A minibinder for a bacterial YgjP-like metallopeptidase domain

A surface that mixes exposed rings with flexible, charged side chains poses two problems at once. A binder must cover the rings, and it must offer partners to the polar groups that it takes out of water. The site considered here, on a bacterial YgjP-like metallopeptidase domain-containing protein, spread such a mixture over loops, a helix and several strands, and was rich in lysine and arginine. All structures and binding outcomes below were computed by a predictive model rather than measured.

Target sequence: MTIVIYSPGYPKVEISSNTHINLYVKPESNAAQRQQVIISWYRQQLKQQIPPLIAKWEPNMGVKVEDWGVKLMRTKWGTCNIQAKRIWLNLELAKKDPQCLEYIVVHEMVHLLERNHGDRFVSLMNKFLPHWKSSQADLNRSPLGS

Starting minibinder, 74 residues: SAEEEKKAFKNFLKIAYKILKDLKKAREELKKKGEDSDLYNPLLFKWIFVDRLIDKQKMIYWAKQGDPAAEEFQ

Here is the predicted structure of the unmutated complex.
Amino acid sequence: MTIVIYSPGYPKVEISSNTHINLYVKPESNAAQRQQVIISWYRQQLKQQIPPLIAKWEPNMGVKVEDWGVKLMRTKWGTCNIQAKRIWLNLELAKKDPQCLEYIVVHEMVHLLERNHGDRFVSLMNKFLPHWKSSQADLNRSPLGS
Amino acid sequence: SAEEEKKAFKNFLKIAYKILKDLKKAREELKKKGEDSDLYNPLLFKWIFVDRLIDKQKMIYWAKQGDPAAEEFQ
């Protein structure tokens, strides 16, 4: 939920609680401008967090991620194009705890080692993120789409 | 050709990321001056536009390369 706070300064977004963000804007802003600022802030949060996570996990897994992208996805939190070594992250992850983003990044990177969601995939997830099931449970409680 | 398209795409990314960096730097300089500037919001919305254009061009280019996820627009 977004709380609009009118102020004379430059546009600013900050987290006020687990369920609320504060958007500081001038009184003359219109609804479209406010929406653009909020969406851009969410996109920026993900784009700042994804590269360090990939850089962290590449040496740990012995893999290379060639490209990554962020977009809204209707039915998935992420996906991996294994041949292109490209991962896609759902923009909705910006609204979740940071550990959810790390879980999805690791999940999609593990596909570079194991294509299928079988026992080996689960074993790799247990190795890299021993507590990954709590993040999965959090995401399963949050249906995609609006 | 496919090689020409790849080169054009990579060149687009290089230029667009430089524009993002320059627009952010310009906004930060206005912020350091401590005054409400009529230029701040135009620079911010140009930054937002270029940032979204980068993601759109990635989706267009990678969809042409056959990535099913790039064809999903949401």
């Amino acid at each position: 939920m977004t709380i609009v706070i009118y102020s004379p300064g430059y546009p600013k977004v900050e987290i006020s609680s687990n369920t609320h963000i504060n958007l500081y804007v001038k009184p003359e802003s219109n609804a479209a401008q406010r929406q653009q600022v909020i969406i851009s802030w969410y996109r920026q949060q993900l784009k700042q967090q994804i590269p360090p996570l990939i850089a962290k996990w590449e040496p740990n897994m012995g893999v290379k991620v060639e490209d990554w992208g962020v977009k809204l996805m209707r039915t998935k939190w992420g996906t991996c194009n294994i041949q292109a070594k490209r991962i896609w992250l759902n923009l909705e992850l910006a609204k979740k705890d940071p550990q959810c983003l790390e879980y999805i990044v690791v999940h999609e990177m593990v596909h570079l080692l194991e294509r299928n969601h079988g026992d080996r995939f689960v074993s790799l997830m247990n190795k890299f993120l021993p507590h990954w099931k709590s993040s999965q449970a959090d995401l399963n409680r949050s249906p995609l789409g609006s | 050709s496919a090689e020409e398209e790849k080169k054009a795409f990579k060149n687009f990314l290089k230029i667009a990321y430089k524009i993002l960096k320059d627009l952010k730097k310009a906004r930060e300089e206005l912020k350091k001056k401590g005054e409400d500037s009529d230029l701040y919001n135009p620079l911010l919305f140009k930054w937002i536009f270029v940032d979204r254009l980068i993601d759109k061009q990635k989706m267009i280019y990678w969809a042409k390369q056959g990535d099913p996820a790039a064809e999903e627009f949401q």

In the starting model, the binder's second helix ran from target Y10 and P11, past R43 and K47 on the target helix, to the strands bearing W68 and W88. The binder's first helix and connecting loop met the Y10 end of the site, and its tail met the W88 end.

The first variant, S37V, ranked lower than the starting design. Serine 37, in the connecting loop, had no lasting contact with the target. The valine variant could not be placed reliably, so its contacts offered no explanation.

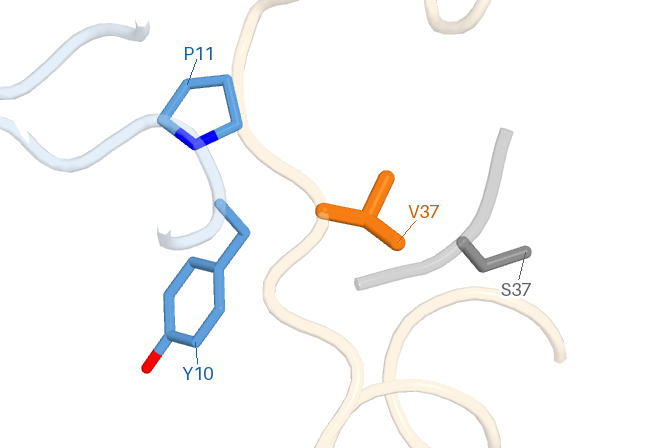
S37V laid onto the earlier design's pose near target Y10 and P11, with the old side chain gray, the new one orange and target residues blue. Throughout, dashed lines are the polar contacts of just the one model drawn; a bond that most other predictions lack is treated as absent in the text.

M59L, in the second helix, left computed binding about the same and was not kept. Methionine lay against target K71 and W88, whereas the shorter, branched leucine reached only K71. The tail gave up some contacts while binder E72 gained others with target M73 and R74, so losses and gains may have balanced.

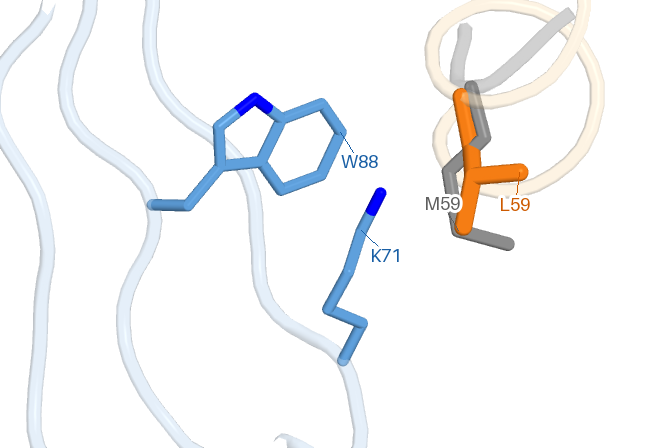
M59L with target K71 and W88.

With K31E, in the first helix, predicted affinity was higher, and this variant became the best design so far. Both side chains rested against target Y10, and no new salt bridge appeared. A plausible inference is that a negative charge suited the lysine-bearing surroundings better than a positive one.

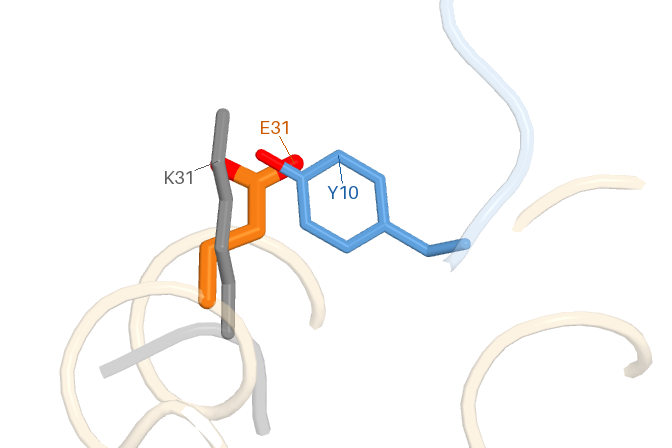
K31E beside target Y10.

E31W, at the same position, sent computed binding down. Tryptophan retained the contact with target Y10 and also reached K12, while binder F45 lost touch with target Q36. The added surface apparently did not repay the loss of the negative charge, and glutamate stayed.

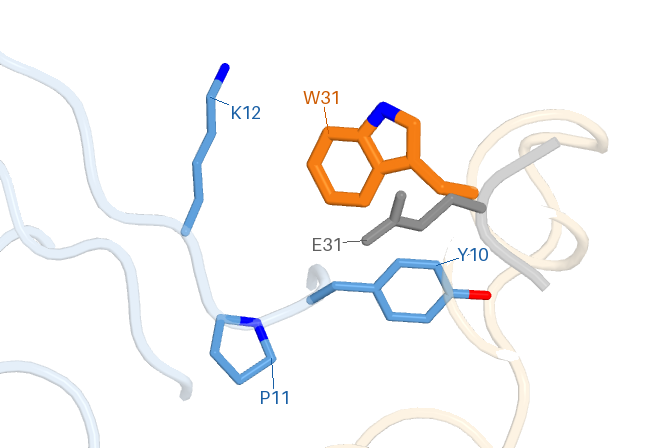
E31W with target Y10, P11 and K12.

The tail variant E71A ranked level with the best design so far and was set aside. The glutamate had only grazed target K71, and alanine made no persistent contact, so there was probably little to lose in this pose.

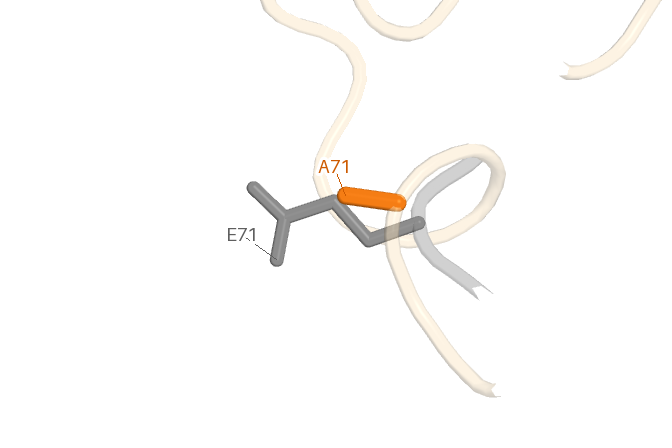
E71A, with no target residue close enough to be drawn.

A70F, also in the tail, made no appreciable difference to predicted affinity and was not adopted. Alanine had touched target W88, but the larger phenylalanine found no stable partner. Binder M59 lost target W88 and binder D67 lost target N81, perhaps offset by new hydrogen bonds from binder E72 to the backbone of target R74.

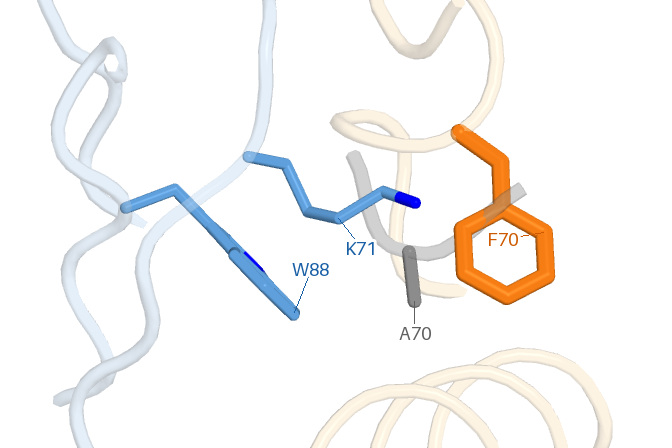
A70F with target K71 and W88.

S37V was tried again, now alongside E31, and ranked lower. Unlike serine, valine lay against target G9, Y10 and K26. The salt bridge to K26 passed from binder D36 to D38, and binder D67 lost target N81. The extra nonpolar contact seemed to come at the price of a less favorable loop arrangement, and serine was retained.

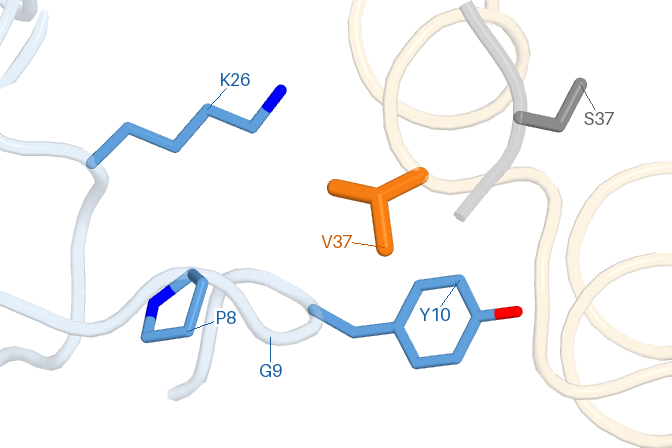
S37V among target P8, G9, Y10 and K26.

Computed binding went up with M59H, which joined K31E in the best design so far. Histidine preserved methionine's contacts with target K71 and W88 and added a hydrogen bond to K71. Its ring offers both a flat face and a polar nitrogen, which may explain why it helped where leucine had not. Elsewhere, binder I48 reached target V37 and binder K58 reached W88, although binder D51 lost its salt bridge to target R43.

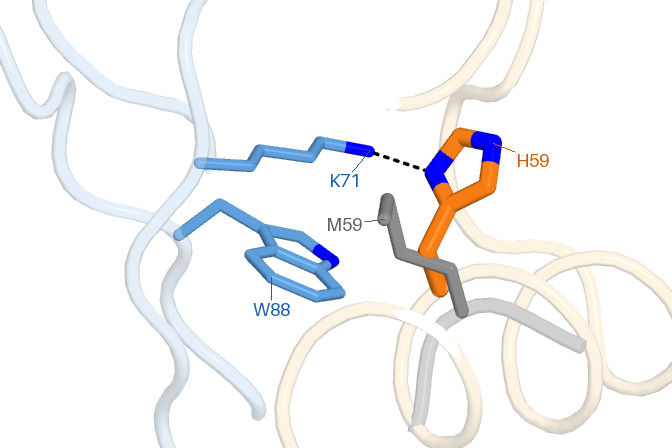
M59H with target K71 and W88.

When A70F was repeated on this new background, predicted affinity was far lower, and the edit was dropped. Neither alanine nor phenylalanine held a contact with the target. Binder K58, P68 and E71 lost their respective contacts with target W88, T79 and M73, even as binder D51 regained its bridge to R43. The bulky ring may have displaced the tail, at a cost that depended on the rest of the design.

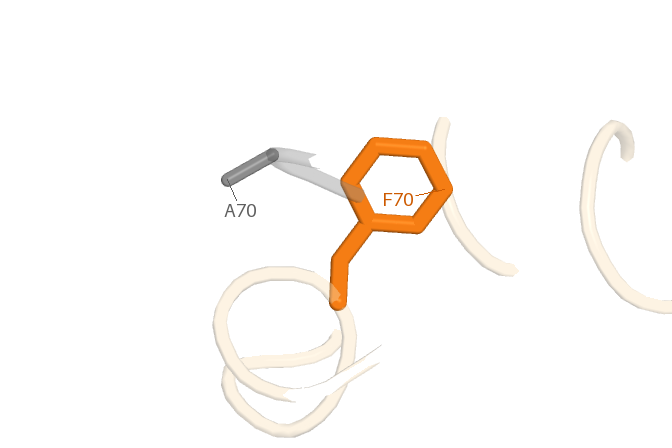
A70F with the old binder laid onto the new pose and no target residue close enough to be drawn.

F45Y, in the second helix, left the ranking essentially unchanged and was not carried forward. Either ring lay across Q33, Q36 and V37 of the target helix, and the added hydroxyl formed no new hydrogen bond to the target.

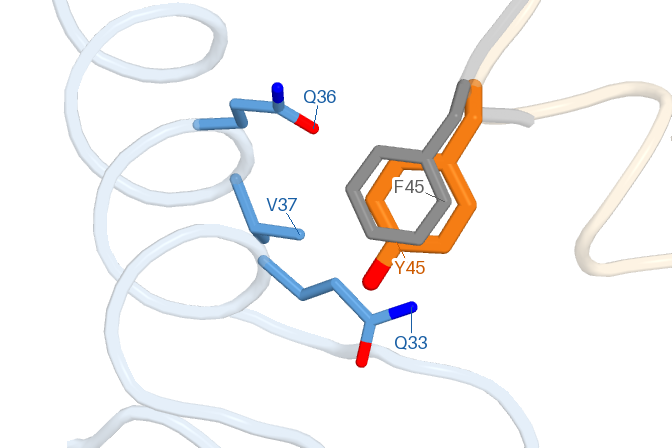
F45Y against target Q33, Q36 and V37.

One helical turn earlier, N41I lowered computed binding and was discarded. Asparagine had only brushed target P11, and isoleucine engaged it more fully. However, binder I48 lost target V37 and binder D67 no longer rested on target W88, suggesting that a closer local fit disturbed the seating farther along.

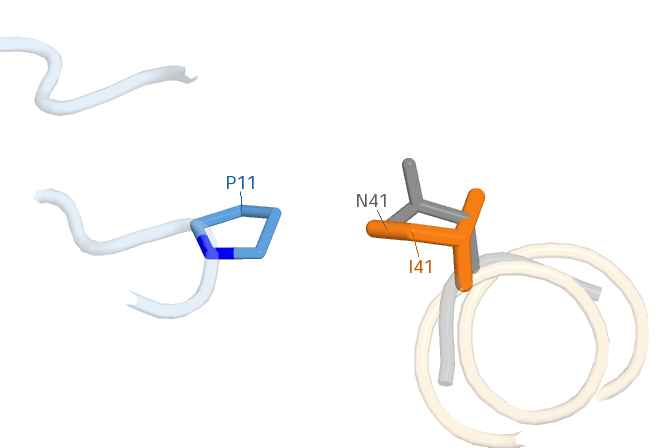
N41I beside target P11.

The tail variant F73R ranked far lower, so phenylalanine remained. Its ring had rested on target K71, whereas arginine lay against target R74, another positive residue. Binder H59 lost its close fit against K71, and binder D67 lost hydrogen bonds to target N81 and W88. Removing the ring and adding a like charge could both have contributed.

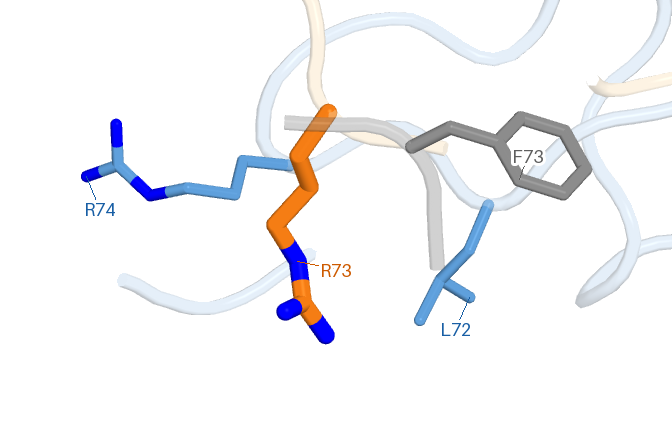
F73R near target L72 and R74, with the old binder laid onto the new pose.

W47F, in the second helix, gave higher predicted affinity and was carried forward with K31E/M59H. Both rings touched target Q44. With the smaller one, binder D51 gained contact with target R43 and a backbone hydrogen bond to target K47, and binder D55 bonded to the backbone of target V70. Phenylalanine may have let the helix settle more favorably, despite some lost contact in the tail.

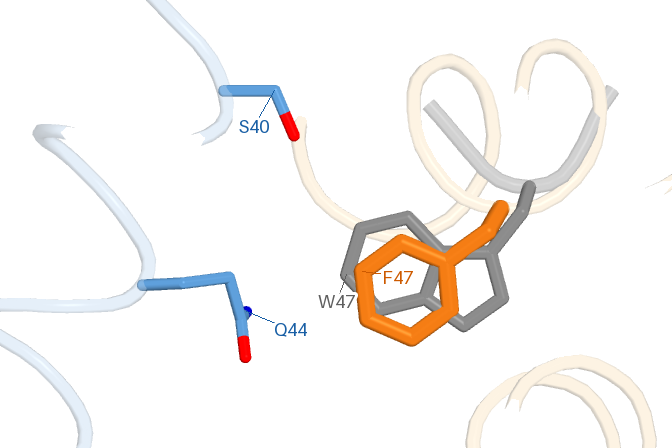
W47F with target S40 and Q44.

Computed binding held steady with E71D, and the edit was not kept. By this stage the binder's glutamate lay against target R74 and hydrogen-bonded to its backbone. Aspartate did the same and added a salt bridge to R74. Such pairs compete with water, which may be why this one brought no clear gain.

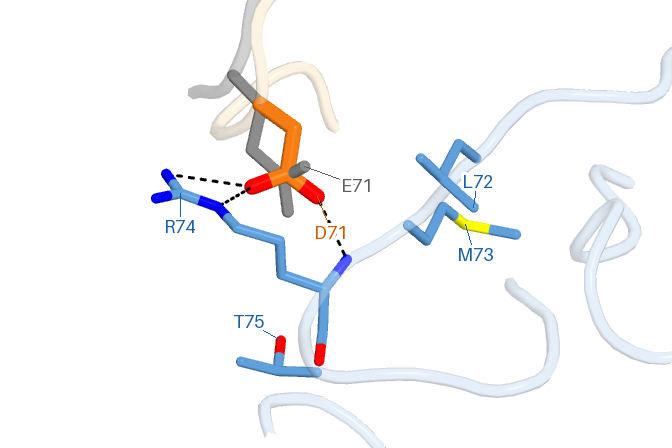
E71D with target L72, M73, R74 and T75.

Predicted affinity was lower with F45T, and phenylalanine stayed. The ring had spanned target Q33, Q36 and V37, while threonine held none of them. Together with the neutral tyrosine result, this suggested that the position needed a large side chain to reach the target helix.

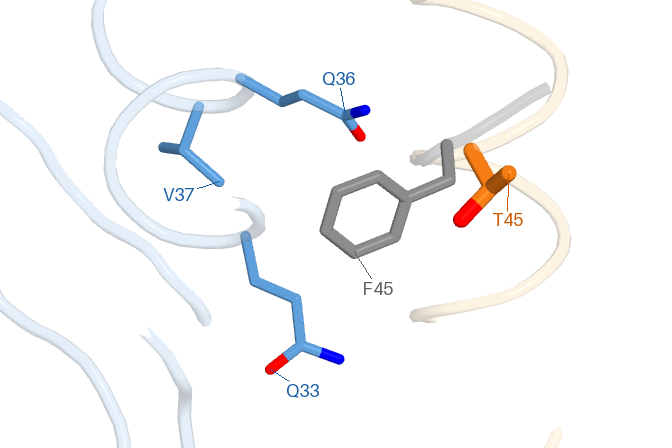
F45T with target Q33, Q36 and V37.

S37I, in the connecting loop, ranked lower than the best design so far and was rejected. In that design, the backbone of serine 37 hydrogen-bonded to target Y10. Isoleucine instead leaned on target K26, while binder D36 lost its salt bridge to that lysine and binder L30 lost contact with Y10. As with valine, a branched nonpolar residue appeared to disrupt the loop's polar contacts.

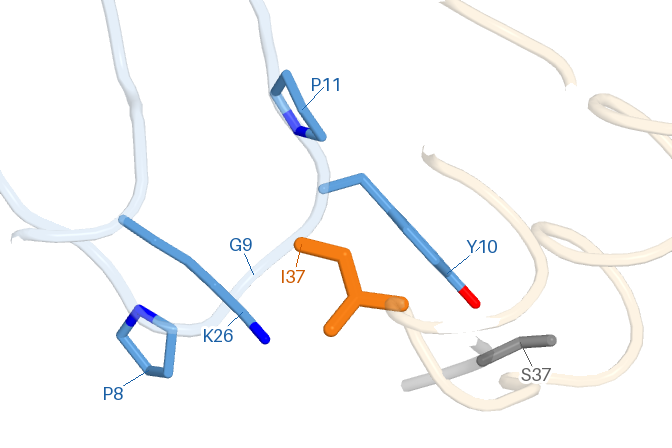
S37I among target P8, G9, Y10, P11 and K26.

The best design overall was K31E/W47F/M59H. It ranked far higher than the starting design, and its interface was predicted with confidence.

Final sequence: SAEEEKKAFKNFLKIAYKILKDLKKAREELEKKGEDSDLYNPLLFKFIFVDRLIDKQKHIYWAKQGDPAAEEFQ

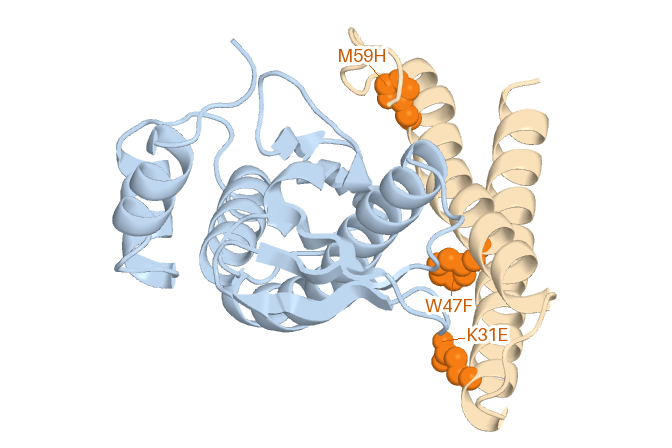
The whole final complex, with the target pale blue, the binder pale orange and the side chains that differ from the start as orange spheres.

At the end of the site formed by target Y10 and P11, the predictions favored cover from binder L30, E31, Y40 and L44, with glutamate preferred to lysine or tryptophan at 31. In the adjoining loop, they favored a small, polar serine at 37 and a salt bridge from D36 to target K26. Along the target helix, they favored an aromatic ring at binder position 45 and phenylalanine over tryptophan at 47. Binder I48 added nonpolar contact there, and the acidic D51 and D55 faced target R43 and K47.

Around target K71 and W88, the predictions favored histidine at binder position 59 and phenylalanine at 73. Binder W62 covered target W68 and W88, binder K58 paired with target D67, and the binder's own D67 paired with target R86, although the roles of unedited residues rested on modelled contacts alone. The changes to avoid were branched nonpolar residues at 37 or 41, a small residue at 45, arginine at 73 and, once H59 was present, a bulky ring at 70.